# Editing a minibinder against a Roseobacter N-acetyltransferase

The target, an N-acetyltransferase from Roseobacter: MSFRISRADVHEPDVATLLDRHFALMRAQSPPESCHVLPKDELSHPDITLYALREDDVLLAIGAIRDFGPWGEVKSMHTAKEARGRGAARALLDALIASAAAKGMQHLSLETGSGPEHMASRRLYASAGFADCPPFGNYTYDPLSHFMTRAI

The starting binder, a 93-residue minibinder: LSKAQKKYLEKNPNFEVDAEFLFDIFQAFLRKGKSAKEFVDFLYYIQGLKSSEKQYEKALKDFEKLMKSNLSLEEARKKFFKIFLKIKAENAQ

Co-folded model of the target and the binder:
Amino acid sequence: MSFRISRADVHEPDVATLLDRHFALMRAQSPPESCHVLPKDELSHPDITLYALREDDVLLAIGAIRDFGPWGEVKSMHTAKEARGRGAARALLDALIASAAAKGMQHLSLETGSGPEHMASRRLYASAGFADCPPFGNYTYDPLSHFMTRAI
Amino acid sequence: LSKAQKKYLEKNPNFEVDAEFLFDIFQAFLRKGKSAKEFVDFLYYIQGLKSSEKQYEKALKDFEKLMKSNLSLEEARKKFFKIFLKIKAENAQ
């Protein structure tokens, strides 16, 4: 059995369901002003590439990169609860990092939550070589936000 | 195409579109002077592939040959997808 990683479209039924779940979870965990999750119509933007990781046609993880030219932002990383502990999220993240490097990006940055419910995400990113950083782009300081970056 | 390769494509009709980013990563490895072993090990890792030593050594030889070739971009893409299809079809069995 192997993973199948592919470009994804927000309108694929399994992708749309997982994105809806991710969106709802992020909105429930943060006040509106602290919630930076992208709605599905924003994920269709030409600067954003969405990827899916599947095994036997079962969607295990999704993740996206927004292209800012010399750098990119990792967005919408979400793993199905059933797929946790299988290395799916890390394999997808490493594929995203390699894809960003292939596009000529010099670093990747991300925003995640600072609370305990996001600890697994922070550990995942740290294991992939991301380190804590100040807010970037149009982000400002927020005690509910945790920012990380890595060189490519 | 082998029987296994035809079966794989029937289950994965968008194979080449879905795998285009892997070709982009391969080209980046080539531009940076990475070895075929480095690319094959990375490919196996992100695809969750398991294989016999013989299958791995064949994949390594195929990518070594591709990396040393003087093919056009379009020819290299076609060769890349043929090699990758063989690997995926073998792993699916």

The site spanned the target's N-terminal segment (Met1 to Arg7), nearby strand residues such as Tyr51, and a helix face from Arg90 to Ala102. The binder met it mainly with its second and third helices, helped by its fifth. All structures and effects on binding described here were computed, not measured. Each variant was made from the running best, initially the starting binder, and compared with it.

## 1. F21K/F42D/Y45D

The model's output for F21K/F42D/Y45D was greatly impaired binding. Binder Phe21 had rested on target Ile5 and Tyr51, while binder Phe42 and Tyr45 had covered target Asp94. The variant had no reliable pose. Replacing aromatic rings with charges probably cost packing, and the new aspartates would have faced the like charge of Asp94.

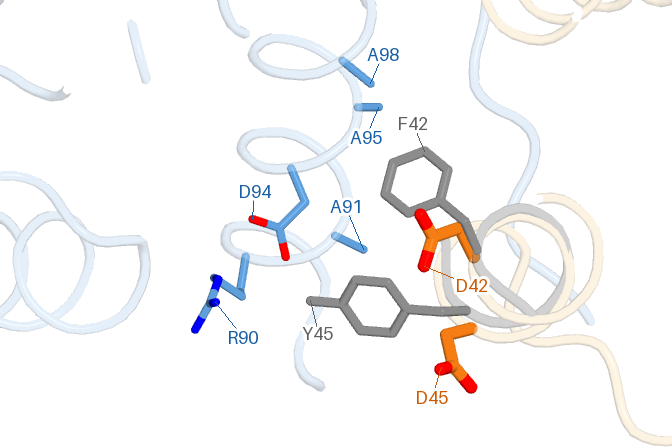
Y45D and F42D laid onto the earlier pose near target Arg90, Asp94 and Ala98, with old side chains gray, new ones orange and target residues blue. Only one of the repeated predictions is pictured each time, with dashes for its possible hydrogen bonds; only those that persist from model to model count as bonds in the text.

## 2. N12Q/D18E/I46V

With N12Q/D18E/I46V, the predicted interaction was severely undermined. Binder Asn12 had only grazed target Arg4, binder Asp18 had formed a salt bridge with that arginine, and binder Ile46 had sat against target Ala95. Each edit added or removed just one carbon, yet the model could not place the variant confidently, leaving the cause unclear.

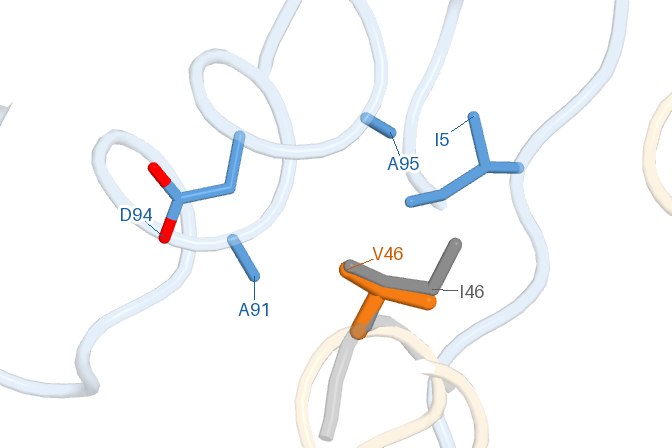
I46V beside target Ile5, Ala91, Asp94 and Ala95.

## 3. Q47L/L49F

All told, the Q47L/L49F variant was predicted to bind far more weakly. Binder Gln47 had made a backbone-to-backbone hydrogen bond with target Phe3, and binder Leu49 had brushed target Ser2. Leucine could in principle make the same bond, so the old contacts did not explain why no dependable pose emerged.

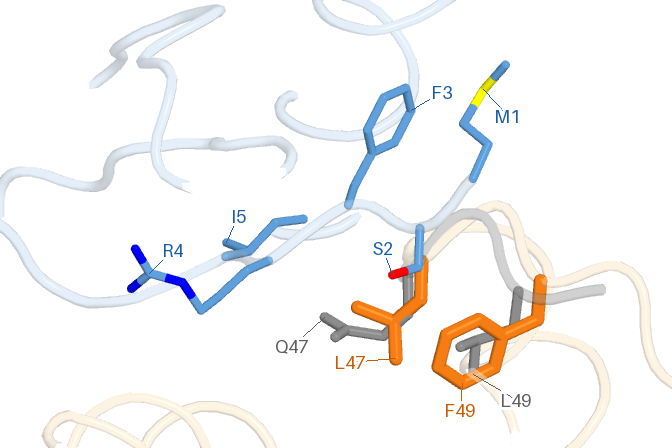
Q47L and L49F near target Met1 to Ile5.

## 4. A28R/Q47R/N91D

The computed verdict on A28R/Q47R/N91D was a large loss. Binder Ala28 had nestled against target Ala102, binder Gln47 had paired with the target's backbone, and binder Asn91 had hydrogen-bonded to target Ser2. The variant's placement was uncertain. A long arginine may not have fitted where two alanines met, although that edit was not tested alone.

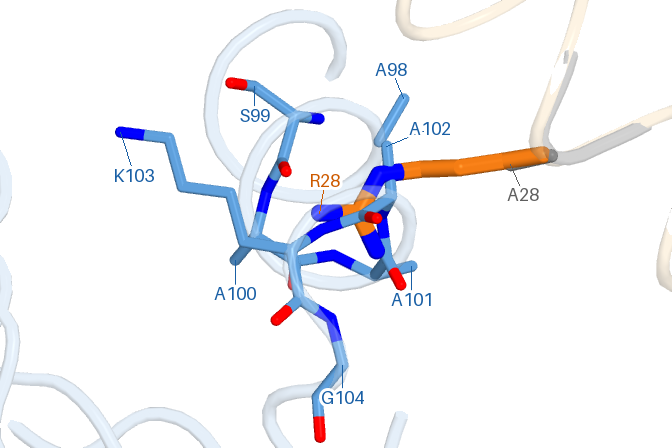
A28R laid onto the earlier pose, beside target Ala98 to Gly104.

## 5. F21N/Q47N

One would expect the F21N/Q47N variant to bind far more weakly than the running best. No convincing complex was modelled. Asparagine is small and polar, a poor substitute for the binder's Phe21 ring against target Ile5 and Tyr51. As in variant 1, losing that ring was a plausible cause, though shortening binder Gln47 may also have mattered.

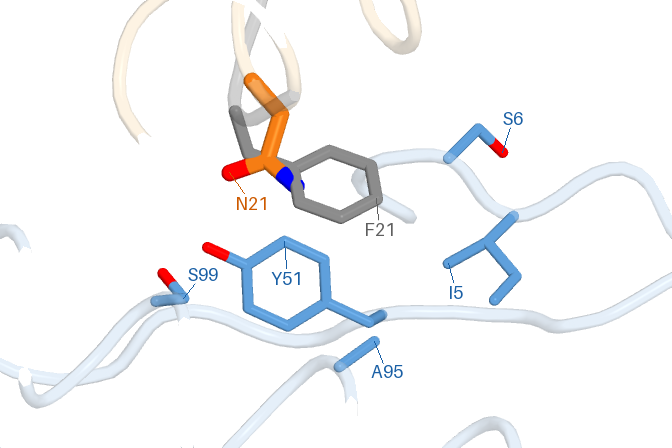
F21N laid onto the earlier pose, near target Ile5, Tyr51, Ala95 and Ser99.

## 6. D18S/F42N/L49Y

The D18S/F42N/L49Y variant was predicted to lose much of its affinity, and its pose was unresolved. Serine lacked the charge with which binder Asp18 had engaged target Arg4. Asparagine offered little of the nonpolar surface that binder Phe42 had laid over target Asp94 and Ala98. Either could have hurt, as could the bulkier binder Tyr49.

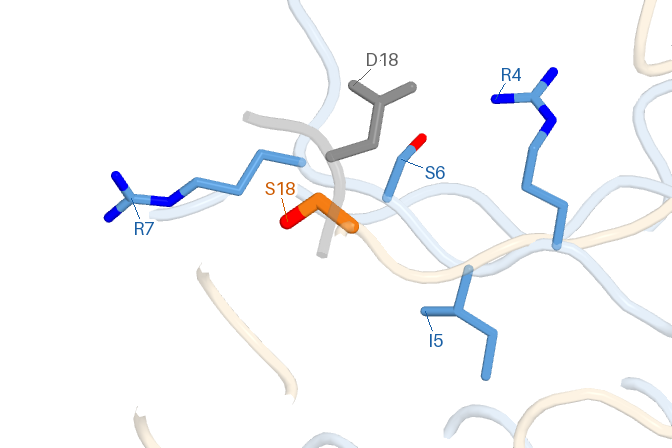
D18S laid onto the earlier pose, beside target Arg4 to Arg7.

## 7. V17E/D18E

The model's output for V17E/D18E was greatly improved binding, and this variant became the running best. The pose shifted. Binder Glu18 gave up the aspartate's salt bridge to target Arg4, instead packing against target Arg4 and Ile5 and hydrogen-bonding to the Ile5 backbone. Binder position 17, previously without a stable contact, now skimmed target Ser6 and Arg7.

Glutamate's extra reach may have suited this strand edge, and added negative charge may have complemented its arginines. However, D18E had also been part of variant 2, so the credit belonged to the pair.

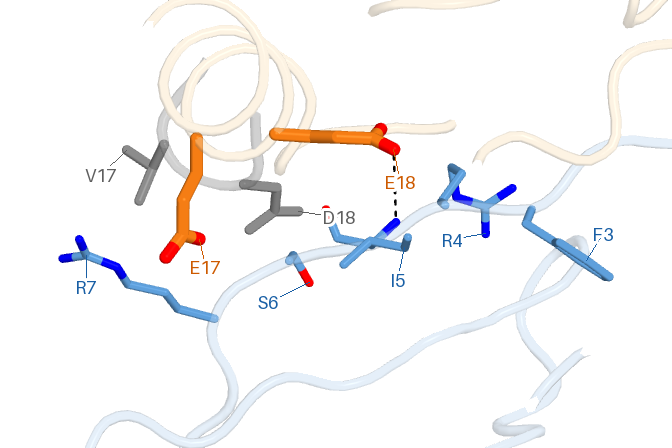
D18E and V17E beside target Phe3 to Arg7.

## 8. Q47M/N91Y

Q47M/N91Y undermined the modelled interaction. Binder Met47 kept the backbone bond to target Phe3. Binder Asn91 had by now only lightly touched target Met1 and Ser2, and tyrosine there just grazed Met1. Elsewhere, binder Glu18 lost its packing and hydrogen bond with target Ile5, which may have mattered more than either local change.

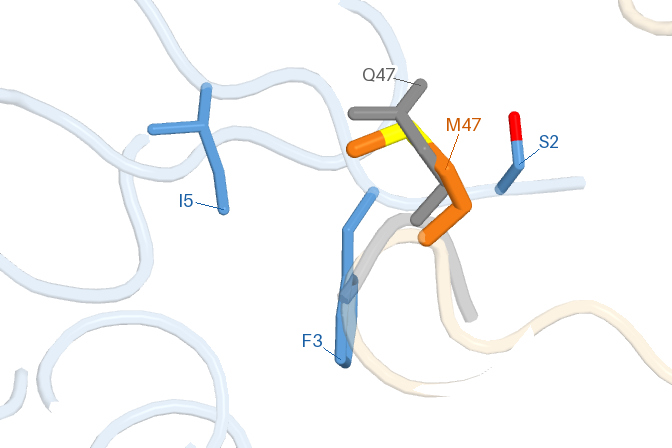
Q47M near target Ser2, Phe3 and Ile5.

## 9. R31I/Y45K/K88F

Overall, the R31I/Y45K/K88F variant was predicted to bind much more weakly. Binder Arg31 had hydrogen-bonded to the backbone of target Ala102, and binder Lys88 to target Ser2 and the Phe3 backbone. Their nonpolar replacements could not donate those bonds and made no lasting contact, probably loosening both ends of the interface.

Binder Lys45 traded tyrosine's packing and hydrogen bond for a salt bridge with target Asp94, close to the like charge of target Arg90. Binder Glu18 left target Ile5 for a salt bridge with Arg4 and a backbone bond with Arg7.

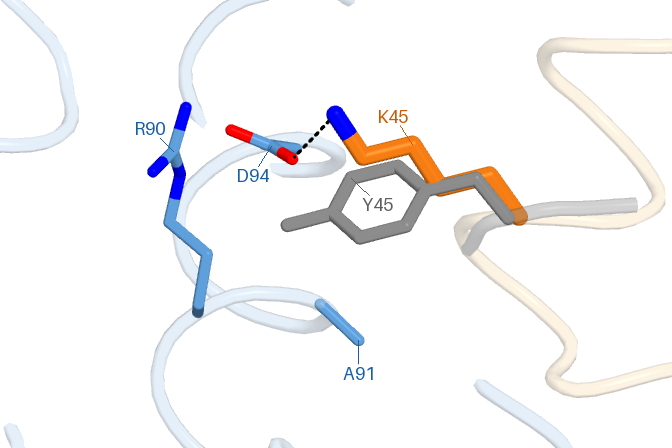
Y45K beside target Arg90, Ala91 and Asp94.

## 10. Y45I/I46W/G48A

For Y45I/I46W/G48A, the computed verdict was a heavy loss, with no trustworthy pose. Isoleucine could not reproduce binder Tyr45's hydrogen bond to target Asp94, and tryptophan may have been too large where binder Ile46 had met target Ala95. Binder Gly48 had lain at the edge of target Met1 to Phe3, in a loop that alanine could have stiffened.

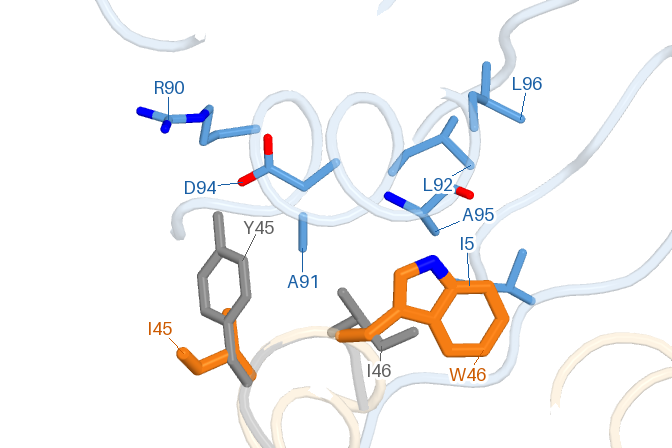
I46W and Y45I laid onto the earlier pose, near target Ile5, Ala91, Asp94 and Ala95.

## 11. D62N/K82E/N91Y

One would expect the D62N/K82E/N91Y variant to bind more tightly than the running best, which it replaced. Binder Tyr91 packed against target Met1 and Ser2, which asparagine had only skimmed. Binder positions 62 and 82 had no persistent target contact before or after. The broader ring was the visible gain, but N91Y had also appeared in variant 8, so the distant edits may have contributed.

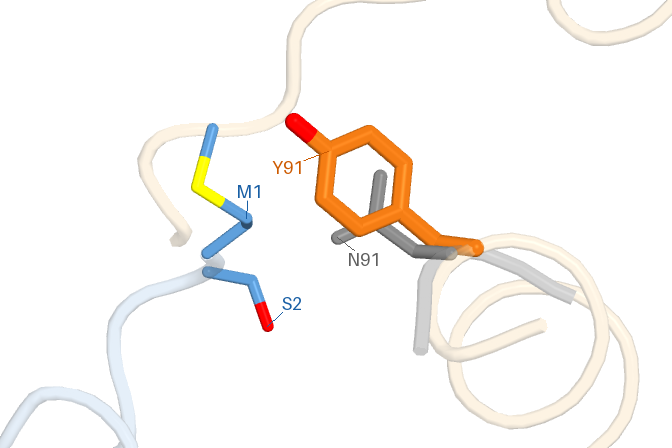
N91Y beside target Met1 and Ser2.

## 12. Y45R/Y56F/K68E

The Y45R/Y56F/K68E variant was predicted to lose affinity. Binder Arg45 formed a salt bridge with target Asp94, replacing tyrosine's hydrogen bond to that residue and its packing on target Ala91 and Asp94. Binder positions 56 and 68 stayed out of steady contact. Binder Phe42 and Ile46 gained packing, while binder Glu18 stopped packing against target Ile5. These mixed changes identified no clear cause.

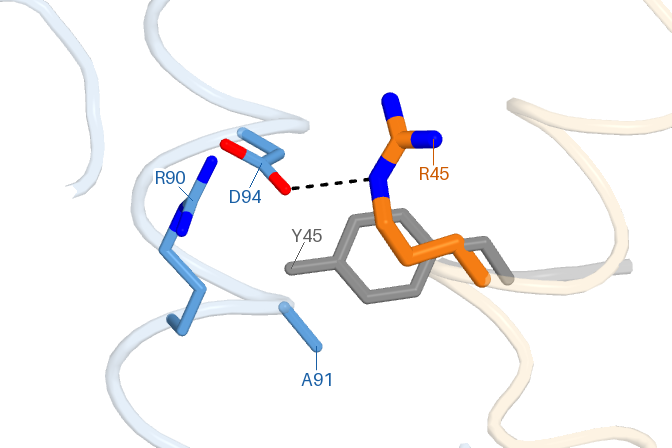
Y45R near target Arg90, Ala91 and Asp94.

## 13. E18Y/F42Y

The model's output for E18Y/F42Y was sharply impaired binding, without a credible pose. Tyrosine removed the charge and flexibility of binder Glu18, which had fitted along target Arg4 and Ile5. At binder position 42, it added a hydroxyl to a ring already lying against target Asp94 and Ala98. Crowding was possible at either spot.

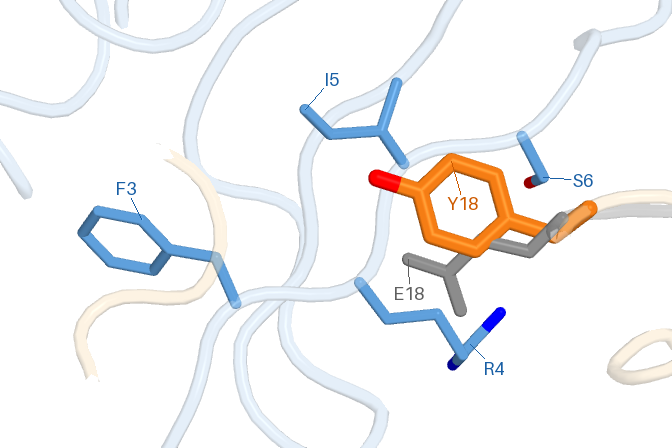
E18Y laid onto the earlier pose, beside target Phe3 to Ser6.

## 14. R31Q/I46Y/Q47L

With R31Q/I46Y/Q47L, the predicted interaction was badly undermined, and the binder could not be placed reliably. Glutamine may have been too short to reach the target's Ala102 backbone as binder Arg31 had. Tyrosine demanded more room than binder Ile46 against target Ala95. The effect of binder Leu47, beside target Phe3, could not be separated from these.

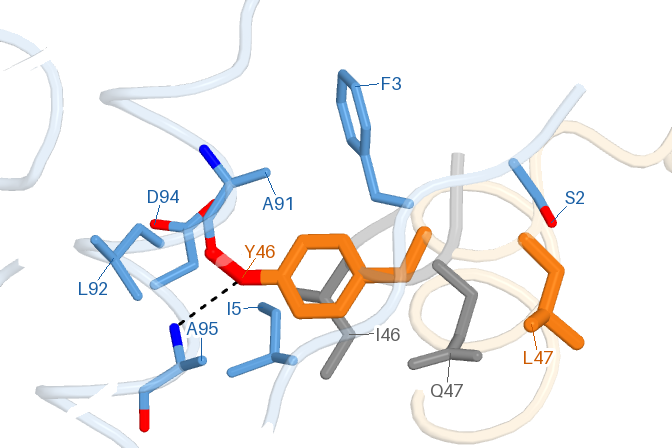
I46Y and Q47L near target Phe3, Ile5, Asp94 and Ala95.

## 15. F42L/Y45R/Q47M

All told, the F42L/Y45R/Q47M variant was predicted to bind more strongly, and it became the running best. Binder Leu42 still packed against target Asp94 but no longer reached Ala98. Binder Arg45 replaced tyrosine's contacts with a salt bridge to Asp94, despite nearby target Arg90. Binder Met47 retained the backbone bond to target Phe3, and binder Tyr91 exchanged its packing for a backbone-to-backbone bond with target Met1.

Y45R and Q47M had each appeared in a losing variant. The smaller leucine may have helped them settle, but no variant isolated it.

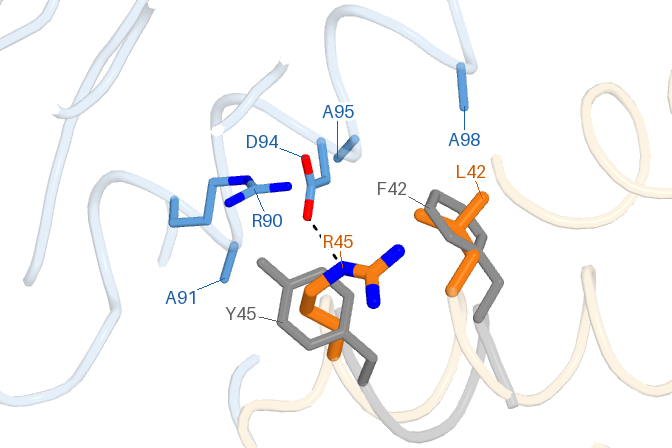
Y45R and F42L near target Arg90, Asp94 and Ala98.

## The resulting design

Variant 15 was the best overall, carrying V17E/D18E/F42L/Y45R/Q47M/D62N/K82E/N91Y. Its interface was modelled with confidence, and it was predicted to bind far better than the starting binder.

Its sequence: LSKAQKKYLEKNPNFEEEAEFLFDIFQAFLRKGKSAKEFVDLLYRIMGLKSSEKQYEKALKNFEKLMKSNLSLEEARKKFFEIFLKIKAEYAQ

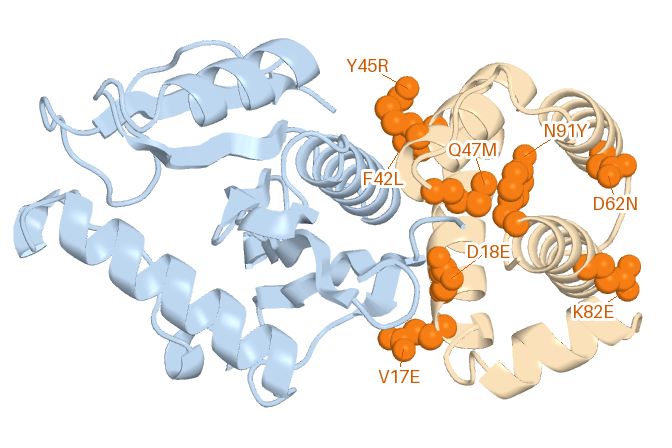
The whole final complex, with the target pale blue, the binder pale orange and side chains that differ from the start as orange spheres.

## What this target wants from a binder

The predictions favored a nonpolar core: binder Phe21 against target Ile5, Tyr51, Ala95 and Ser99, with binder Ile25, Ala28 and Ile46 along the target's alanine-rich helix. Over target Asp94, they favored leucine or phenylalanine at binder position 42 and a hydrogen-bond donor at 45, either tyrosine or, in the best combination, arginine.

Exposed target backbone supplied the other anchors. The favored binder residues were Glu18, accompanied by Glu17, at target Ile5; Arg31 at target Ala102; and Lys88 at target Ser2 and Phe3. Binder Met47 and Tyr91 bonded through their own backbones to target Phe3 and Met1, so their side-chain requirements were less clear.

The predictions disfavored variants with polar residues at binder positions 21 or 42, acids facing target Asp94, bulky residues at 28 or 46, or nonpolar residues at 31 and 88. Because every variant combined edits, these remained inferences, and an edit that lost in one combination could still win in another.